Antibody Fv variants against peptide methionine sulfoxide reductase MsrA

The target was bacterial MsrA, an enzyme that repairs oxidized methionine in proteins.

Target sequence: MIKTIYLAGGCFWGVQHYFDQFDGILKTIVGYANGKTQNPEYKDVKAGLTGHAETLEIQYDDKTISLSKILDLYFDIIDPVSVNQQGEDIGISYRTGIYYVEKTDLETIQSKYNEIQKKYDSPLAVEVEPMKNFFNAEEYHQKYLDKNPGAYCHIPASKFKKGL

Starting Fv: VH: EVQLVQSGAEVKKPGSSVKVSCKASGGSLNDFAISWVRQAPGQGLEWMGGIMSIFGITNYAQKFQGRVTITADESTSTAYMELSSLRSEDTAVYYCARGLDLKYFGPFSWGQGTLVTVSS VL: NFMLTQPHSVSESPGKTVTISCTRSSGDIKYGEIYWYQQRPGSAPTTVIYRNNERPSGVPDRFSGSIDSSSNSASLTISGLKTEDEADYYCQSYDGLLDIGVFGGGTKLTVL

Folding the sequences together gives this model.
């Protein structure tokens, strides 16, 4: 079955590049999620004027990769107690979040969240919300690290191992 | 291969303005950010400001806020830095540089520099 | 915002190894990727290290970069020193809060 989940984990260039390497990830789109305005543009999102988070839309085959595994991979690349900052990027648009489409996914999400929380003395800063809105980012953001291999990526190079 | 070629040296009087150009040959300003860095004689590198022309975003170091204007003309692939109300301490070599990407103003490839001398 | 502090000068003999430090005053060094620039007298700077430890094409592998979270610093290491390595060296990091570049004060390397 093809399913969709939305993950905010800081700069979406790196998050897209990371998830594109895994079997069962069928399609990814970078965009702006769960904000207060319509048709946001990068400049206004980055300035914190729209309330959106930089977010990856993931379409996956649940027979090849489970949501639980996707969430393991996600938590492996974020600082889950960092508020509005991942790597060099600071601001509300770089907040962490898991935005679900199907309410039936919430049990899996909450179970993983609780498992990760046990590893930290501070509350996790990862929001868990239904998907409210998602707007595709401009085409030059799509697959950016494929097009520009030397560009900034907040995710360590060791996380980009083929066949994970 | 993108190369940055800057305008020639200038001699200016105190209180005037200077506008330095930076032409990207072999590429487009829409592909990377441009930053401006200056170096006074015997001093270190000082970041002044930058532009992401495709996004219409400019940022300036606080020290230069209100005196510096950075612009770009995408049709000629040329960025400009204008510094107003010049003083003798603005005597420096002014560099433009391009970043690796569209997001960060950090220099990666440098222009040859433009000497601006401010003297009475 | 933060500052980057470098030693004013370092010196070492040809063939030896030198390390130039770059210490961040506040915030974790790992949250700002470090670039290193070489500037010979009368010349524009050139990038010798980007993203902490990567070399641009054409930069010899005797130039290396590293970061150390315990001292909150970055280091440029040059092994097999040559007289042509005599230059000023600057570190730089990005301030993600202000969206500006931050340079260290520079280090004069003398090869003697």
């Amino acid at each position: 079955m093809i399913k969709t989940i939305y993950l905010a984990g800081g700069c979406f260039w790196g998050v897209q590049h990371y998830f594109d390497q895994f079997d069962g990830i069928l399609k990814t789109i970078v965009g702006y999620a769960n904000g207060k305005t319509q048709n946001p543009e990068y400049k206004d999102v980055k300035a914190g004027l729209t309330g959106h988070a930089e977010t990856l839309e993931i379409q996956y085959d649940d027979k090849t990769i489970s949501l639980s595994k996707i969430l393991d991979l996600y938590f492996d690349i974020i600082d889950p107690v960092s508020v509005n900052q991942q790597g060099e990027d600071i601001g509300i648009s770089y907040r962490t979040g898991i935005y679900y489409v199907e309410k039936t996914d919430l049990e899996t999400i909450q179970s993983k969240y609780n498992e990760i929380q046990k590893k930290y003395d501070s509350p996790l800063a990862v929001e868990v919300e239904p998907m409210k809105n998602f707007f595709n980012a401009e085409e030059y953001h799509q697959k950016y690290l494929d097009k520009n291999p030397g560009a900034y990526c907040h995710i360590p190079a060791s996380k980009f191992k083929k066949g994970l | 291969e993108v190369q940055l070629v800057q305008s020639g040296a200038e001699v200016k009087k105190p209180g005037s303005s200077v506008k330095v150009s930076c032409k990207a040959s072999g590429g487009s300003l829409n592909d990377f950010a441009i930053s401006w860095v200056r170096q006074a004689p015997g001093q270190g590198l000082e970041w002044m400001g930058g532009i992401m022309s495709i996004f219409g975003i400019t940022n300036y170091a606080q020290k230069f806020q209100g005196r510096v204007t950075i612009t770009a003309d995408e049709s000629t692939s040329t960025a400009y830095m204008e510094l107003s109300s010049l003083r003798s301490e603005d005597t420096a070599v002014y560099y433009c540089a391009r970043g690796l990407d569209l997001k960060y103003f950090g220099p990666f490839s440098w222009g040859q520099g433009t000497l601006v001398t401010v003297s009475s | 915002n933060f500052m980057l502090t470098q030693p004013h000068s370092v010196s070492e003999s040809p063939g030896k190894t030198v390390t130039i430090s770059c210490t961040r005053s506040s915030g974790d060094i790992k949250y700002g990727e470090i670039y290193w620039y070489q500037q010979r007298p009368g010349s524009a700077p050139t990038t010798v290290i980007y993203r902490n430890n990567e070399r641009p094409s054409g930069v010899p592998d005797r130039f290396s970069g590293s970061i150390d979270s315990s001292s909150n610093s970055a280091s440029l290491t040059i092994s097999g020193l040559k007289t042509e390595d005599e230059a000023d060296y600057y570190c730089q990091s990005y301030d993600g809060l202000l969206d500006i570049g931050v340079f260290g004060g520079g280090t004069k390397l003398t090869v003697l």

The site on MsrA combined helical aromatics (Trp13, Tyr42, Tyr140, His141, Tyr144) and lysines (Lys43, Lys46) with loops carrying Glu88, Asp89, Ile90 and Tyr152. Numbering runs sequentially along each chain shown. All structures and outcomes here were computed, and none was measured experimentally. Each mutant was made from the current lead, initially the starting Fv, and compared with it.

1. Heavy-chain F55M + D101G sharply reduced predicted target engagement. Phe55 in CDR-H2 had rested against target Tyr42, Tyr140 and His141. Asp101 in CDR-H3 had touched target Trp13, Tyr144 and Ala151 and hydrogen-bonded to the Tyr152 backbone. The mutant could not be placed reliably, and losing either the ring or the carboxylate may have been responsible.

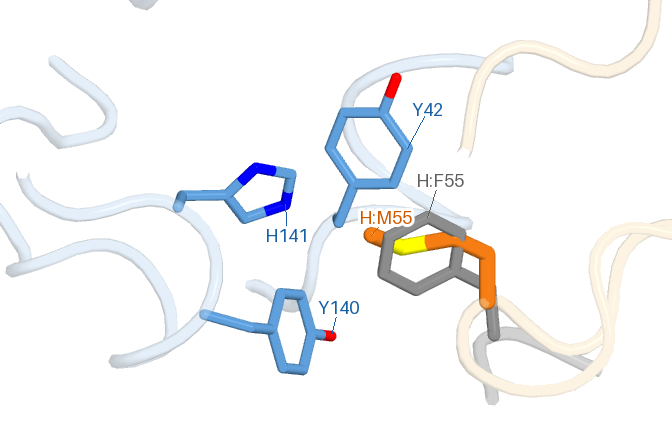
Heavy-chain F55M is laid onto the lead's pose, with the old side chain gray, the new one orange, and target Tyr42, Tyr140 and His141 blue. Each close-up shows one of several predicted models, with close polar atoms joined by dashes; the text counts only contacts that most of the models share.

2. Predicted binding by the heavy-chain D101M + light-chain D99E mutant trailed far behind that of the current lead. Methionine removed the polar side chain facing the target's Tyr152 backbone, while glutamate lengthened the CDR-L3 acid that had formed a salt bridge with target Lys46. No dependable pose emerged to show which mattered more.

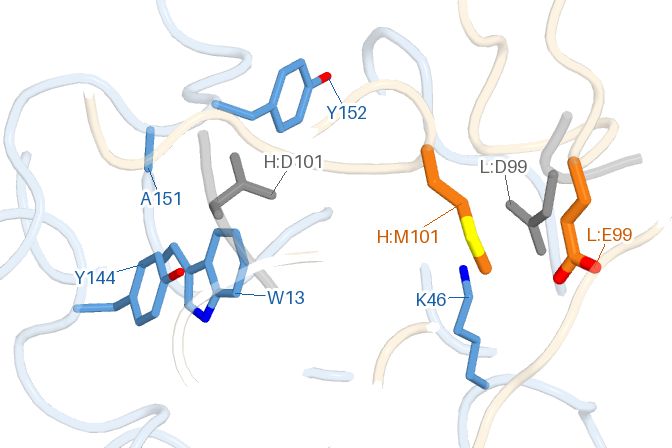
Heavy-chain D101M + light-chain D99E is overlaid on the lead's pose near target Trp13, Lys46, Tyr144 and Tyr152.

3. With heavy-chain L102K + Y104G, computed affinity fell steeply. In CDR-H3, Leu102 had met target Tyr144 through packing and a backbone hydrogen bond, and Tyr104 had hydrogen-bonded to target Asp89 while leaning on Tyr152. The mutant's placement was uncertain. Putting a charge against an aromatic surface and removing a bridging ring were both plausible costs.

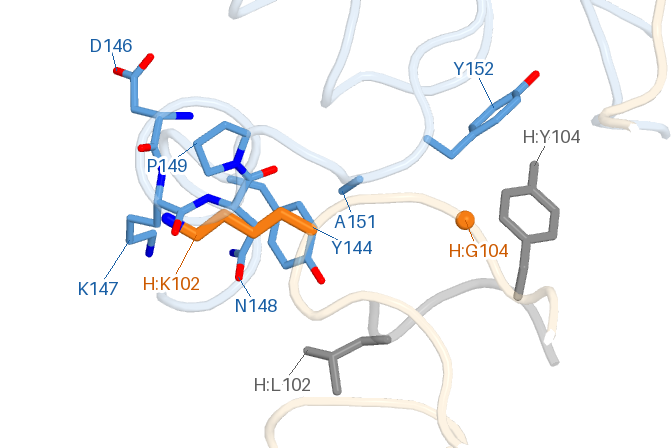
Heavy-chain L102K + Y104G is superimposed on the lead's pose beside target Tyr144, Ala151 and Tyr152.

4. Light-chain G32F + L97I greatly weakened modelled engagement. Gly32 in CDR-L1 had only grazed target Glu88, and Leu97 in CDR-L3 had lain against target Ile90. A bulky ring may have crowded the loop, or isoleucine's branching may have fitted poorly, but there was no trustworthy pose in which to check.

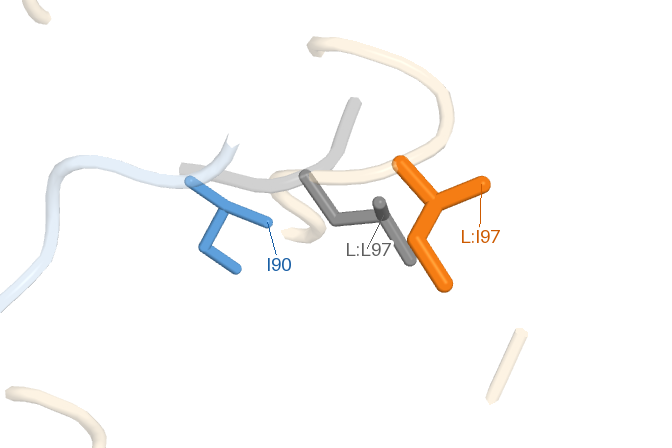
Light-chain L97I is shown beside target Ile90.

5. The light-chain E33D + L97A mutant surpassed the current lead in predicted binding, and both edits were carried forward. In CDR-L1, Asp33 stayed against target Tyr152 and near the like-charged Glu88, but lost glutamate's packing and backbone hydrogen bond with Glu88. Ala97 scarcely reached target Ile90. Heavy-chain Gly56 lost its backbone hydrogen bond to target Lys43, and heavy-chain Lys103 its salt bridge to target Asp89. These losses did not explain the gain.

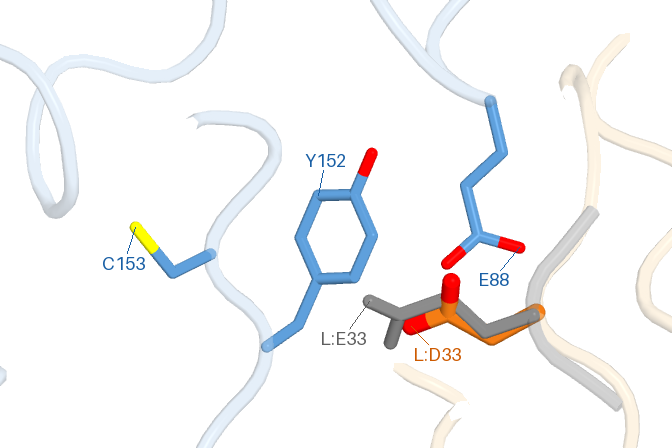
Light-chain E33D appears with target Glu88, Tyr152 and Cys153.

6. Light-chain Y94A decreased expected affinity. This CDR-L3 tyrosine had pressed against target Glu88, which alanine hardly reached. The pose shifted, bringing heavy-chain Met52 and Phe55 against target Tyr140 and Glu138, respectively, while heavy-chain Asp101 came away from target Trp13, Tyr144 and Ala151. The ring probably helped set the orientation of the whole Fv.

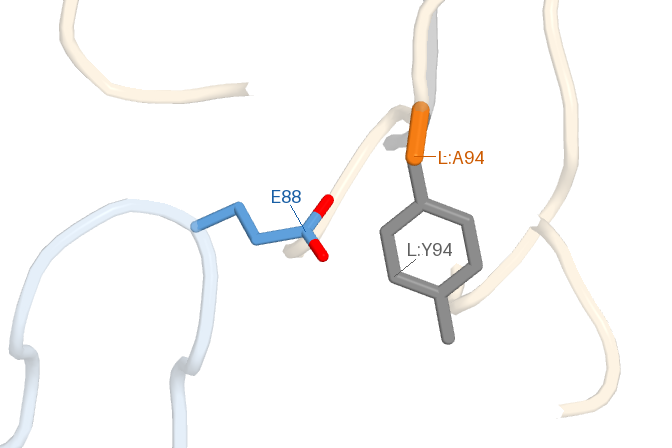
Light-chain Y94A is drawn next to target Glu88.

7. Heavy-chain K103L + light-chain Y94W left predicted engagement far below that of the current lead. Lys103 in CDR-H3 had lain along target Trp13, hydrogen-bonded to target Tyr42 and Tyr94, and paired with target Glu54. Leucine could supply none of those polar interactions, and tryptophan enlarged the light-chain ring beside target Glu88. The mutant found no convincing pose, and the two effects could not be separated.

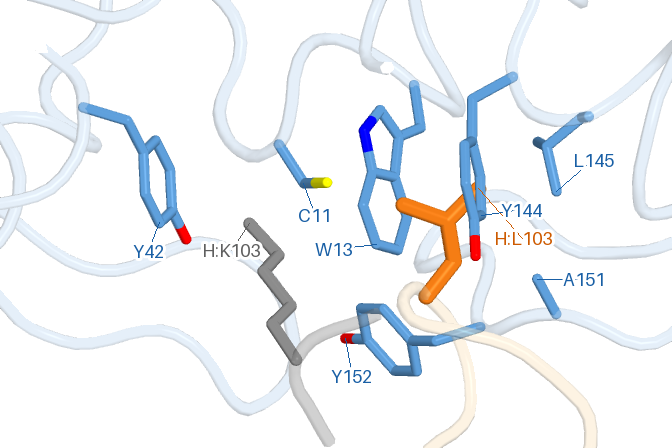
Heavy-chain K103L is laid onto the lead's pose among target Cys11, Trp13, Tyr42 and Tyr144.

8. Modelled binding by the heavy-chain I54M + light-chain R51F mutant fell far short of the current lead's. Ile54 in CDR-H2 had contacted target Tyr140, while Arg51 in CDR-L2 had skimmed target Pro149, Gly150, Ala151 and Cys153. Methionine is more flexible, and phenylalanine's ring cannot donate hydrogen bonds to that loop, but without a reliable pose either explanation remained tentative.

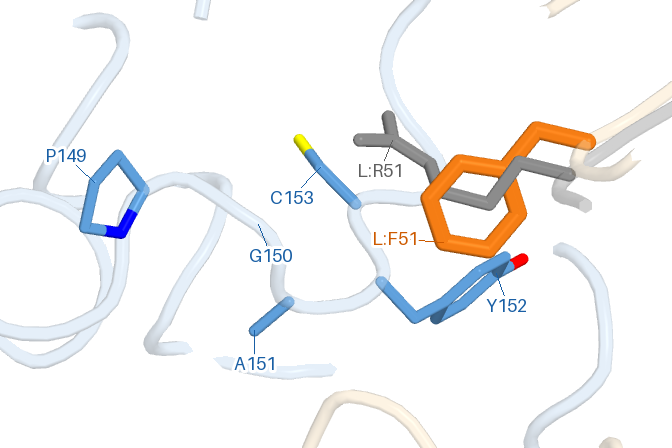
Light-chain R51F is shown along the target loop from Pro149 to Cys153.

9. For heavy-chain L100Q + light-chain D33R, computed affinity dropped greatly. Gln100 in CDR-H3 gave up leucine's contact with target Gly150. Arg33 removed the like-charge pairing, lay against target Glu88 and Tyr152, and made a backbone hydrogen bond to Glu88. Heavy-chain Lys103 regained target Asp89 but lost its bond to Tyr42, and heavy-chain Asp101 left target Trp13 and Tyr144. The CDR-H3 disturbance may have outweighed any benefit of the complementary charge.

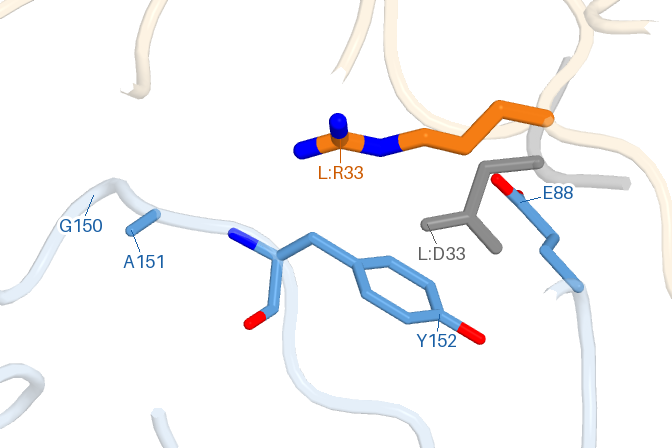
Light-chain D33R appears with target Glu88, Gly150, Ala151 and Tyr152.

10. Heavy-chain L102R severely reduced predicted engagement. Leu102 had nestled against target Trp13 and Tyr144, with a backbone hydrogen bond to the latter, whereas the mutant had no well-defined placement. As a lone edit, it suggested that this aromatic patch accommodated a long, charged side chain poorly, consistent with the lysine in mutant 3.

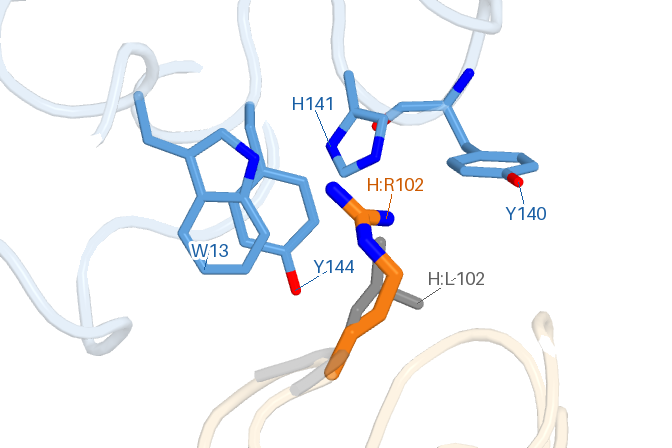
Heavy-chain L102R is overlaid on the lead's pose beside target Trp13, Tyr140, His141 and Tyr144.

11. Expected binding by the heavy-chain L102I mutant resembled that of the current lead, which was retained. Isoleucine preserved the contacts with target Trp13 and Tyr144, including the backbone hydrogen bond, and also reached Tyr140. An equally sized hydrophobic residue seemed tolerated, although the added contact brought no clear benefit.

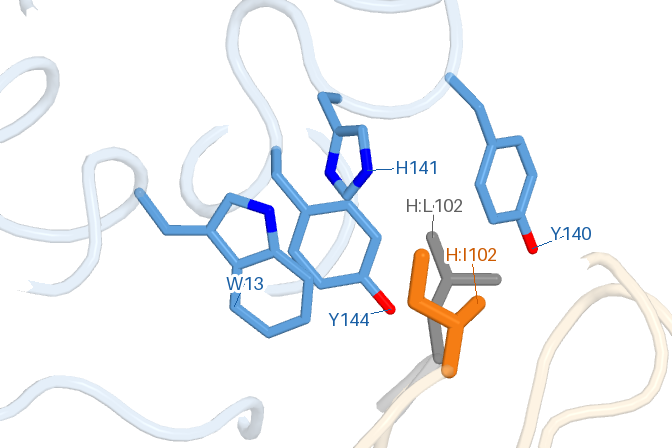
Heavy-chain L102I is drawn with target Trp13, Tyr140, His141 and Tyr144.

12. Light-chain Y94A + A97L lowered modelled affinity. Leu97 recovered its packing against target Ile90, but Ala94 made only glancing contact with target Glu88. The pose moved much as in mutant 6, with CDR-H2 gaining contacts while heavy-chain Asp101 lost target Tyr144, Ala151 and its bond to the Tyr152 backbone. Restoring leucine apparently could not compensate for the missing ring.

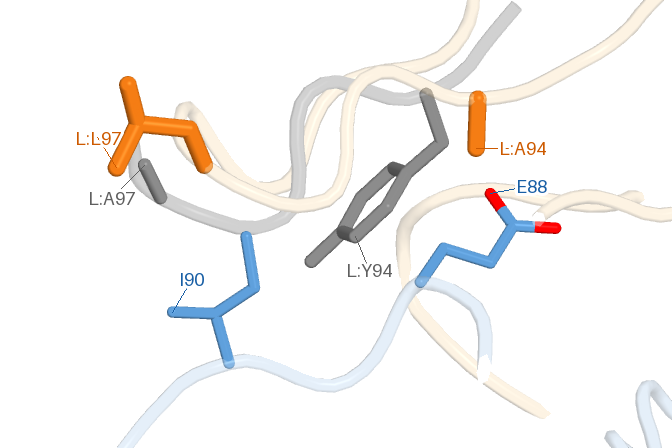
Light-chain Y94A + A97L is shown with target Glu88 and Ile90.

13. Heavy-chain L102V + light-chain D33L improved predicted engagement, and this mutant became the current lead. Val102 kept leucine's interactions with target Trp13 and Tyr144. Leu33 stayed against target Tyr152 without placing an acid beside Glu88, and light-chain Arg51 gained a hydrogen bond to the target's Gly150 backbone. Relief of charge repulsion and a more compact CDR-H3 side chain could each have contributed.

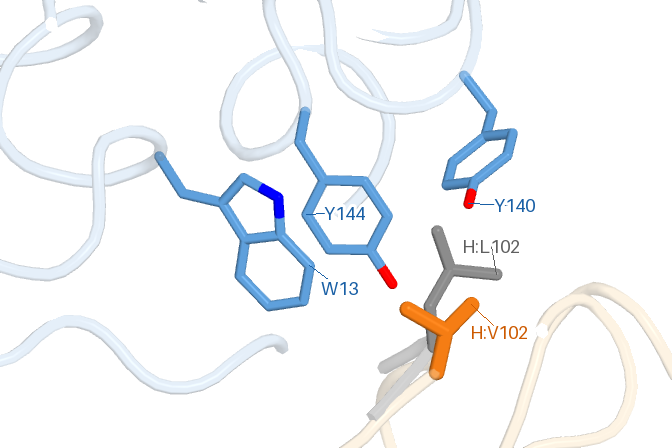
Heavy-chain L102V appears beside target Trp13, Tyr140 and Tyr144.

14. The heavy-chain I54M + F55Q mutant lagged far behind the current lead in computed binding. Ile54 and Phe55 had together covered target Tyr42, Tyr140 and His141, and their replacements yielded no credible pose. Flexible or polar side chains probably suited these rings less well, although neither position was ever changed alone.

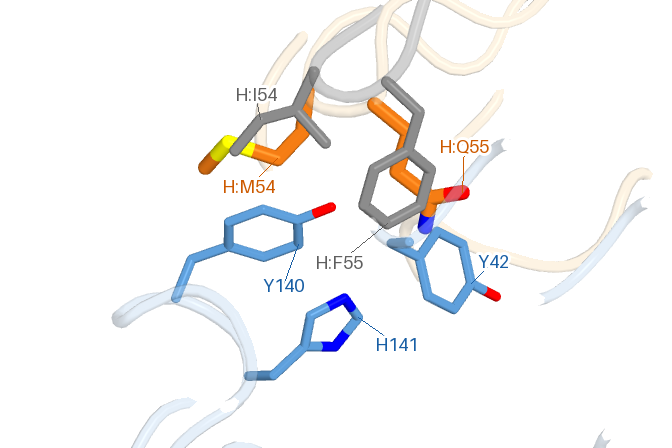
Heavy-chain I54M + F55Q is drawn with target Tyr42, Tyr140 and His141.

15. With light-chain R51Y + G96A, predicted affinity decreased. Arg51 had hydrogen-bonded to the target backbone at Gly150 and Ala151, whereas tyrosine rested on Ala151 and Tyr152 and bonded to the latter's backbone. Ala96 in CDR-L3 met target Glu88 and Ile90 more fully than glycine had. Heavy-chain Lys103 regained target Asp89, but heavy-chain Tyr104 lost target Trp13 and light-chain Tyr31 lost target Gly87. The new contacts seemingly did not repay those surrendered.

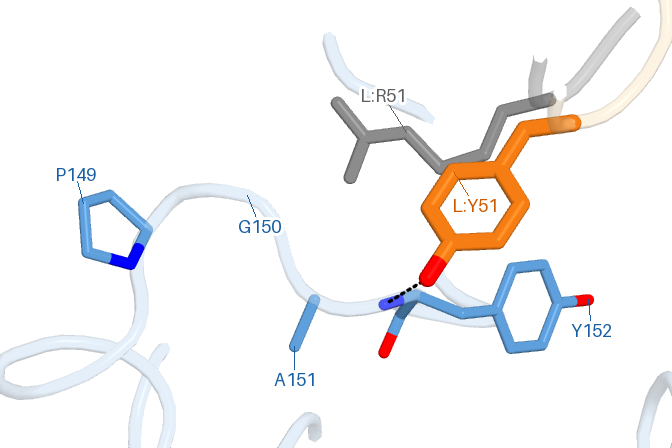
Light-chain R51Y is shown by target Pro149, Gly150, Ala151 and Tyr152.

16. Heavy-chain P107V strengthened modelled engagement and was carried forward. Neither residue at this CDR-H3 position touched the target consistently. Elsewhere in the heavy chain, Phe55 reached target Trp13, Ile57 reached target Lys46, and Lys103 re-formed its salt bridge with target Asp89, while Asp101 withdrew from target Trp13, Tyr144 and Ala151. Removing proline's backbone constraint may have let the loop settle differently.

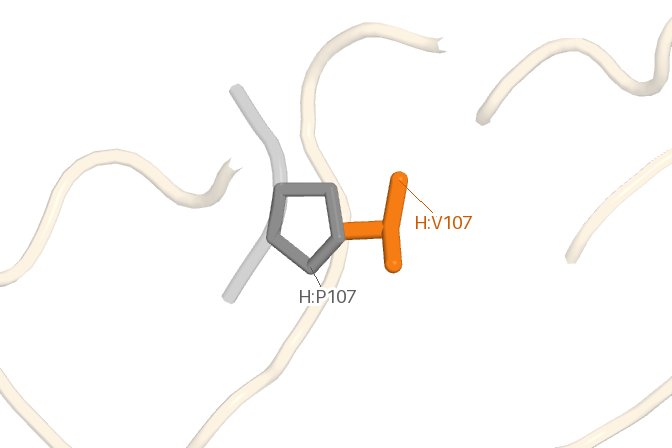
Heavy-chain P107V is shown with no target residue close enough to draw.

17. Predicted binding by the heavy-chain V102L mutant trailed the current lead's by a wide margin. Valine had touched only target Trp13, and leucine added packing and a backbone hydrogen bond with Tyr144. Heavy-chain Asp101 and Lys103 also gained contacts. However, heavy-chain Phe55 and Ile57 lost target Trp13 and Lys46, respectively, and light-chain Leu33 lost its packing against target Glu88. The larger side chain may have undone the arrangement that came with heavy-chain Val107.

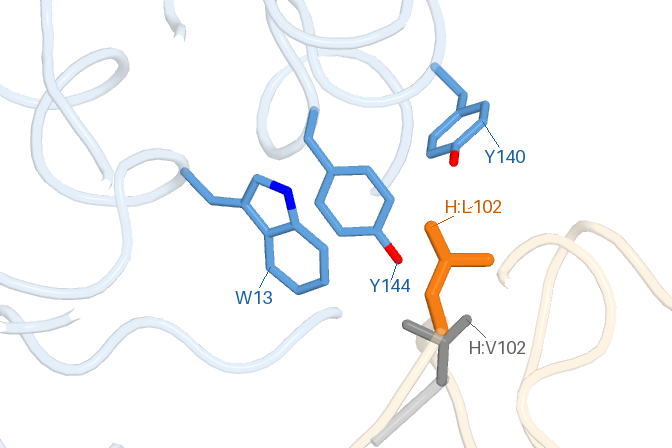
Heavy-chain V102L appears with target Trp13, Tyr140 and Tyr144.

The best design overall was mutant 16, whose predicted binding ranked far above that of the start. It carried heavy-chain L102V + P107V and light-chain E33L + L97A, and its interface was modelled with confidence.

Final Fv: VH: EVQLVQSGAEVKKPGSSVKVSCKASGGSLNDFAISWVRQAPGQGLEWMGGIMSIFGITNYAQKFQGRVTITADESTSTAYMELSSLRSEDTAVYYCARGLDVKYFGVFSWGQGTLVTVSS VL: NFMLTQPHSVSESPGKTVTISCTRSSGDIKYGLIYWYQQRPGSAPTTVIYRNNERPSGVPDRFSGSIDSSSNSASLTISGLKTEDEADYYCQSYDGALDIGVFGGGTKLTVL

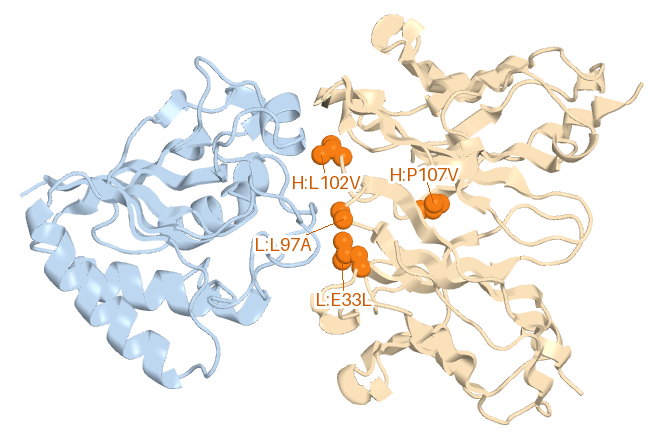
The whole final complex shows the target in pale blue, the binder in pale orange, and side chains differing from the start as orange spheres.

In the heavy chain, the predictions favored hydrophobic cover for the target's aromatics, supplied by Ile54, the Phe55 ring and a compact Val102 against target Trp13. They also favored keeping polar partners in CDR-H3: Asp101 for the target's Tyr152 backbone, and Lys103 and Tyr104 for target Asp89. Valine was preferred to proline at heavy-chain 107, despite making no steady contact.

In the light chain, the favored combination placed neutral Leu33 and aromatic Tyr94 beside target Glu88, Arg51 at the target's Gly150 backbone, small Ala97 against target Ile90, and Asp99 opposite target Lys46. Only heavy-chain 102 and 107 and light-chain 94 were edited alone, so the other preferences were less certain. The predictions argued against a long cation at heavy-chain 102, against stripping aromatic rings from the interface, and against choosing a larger side chain merely because it touched more of the target.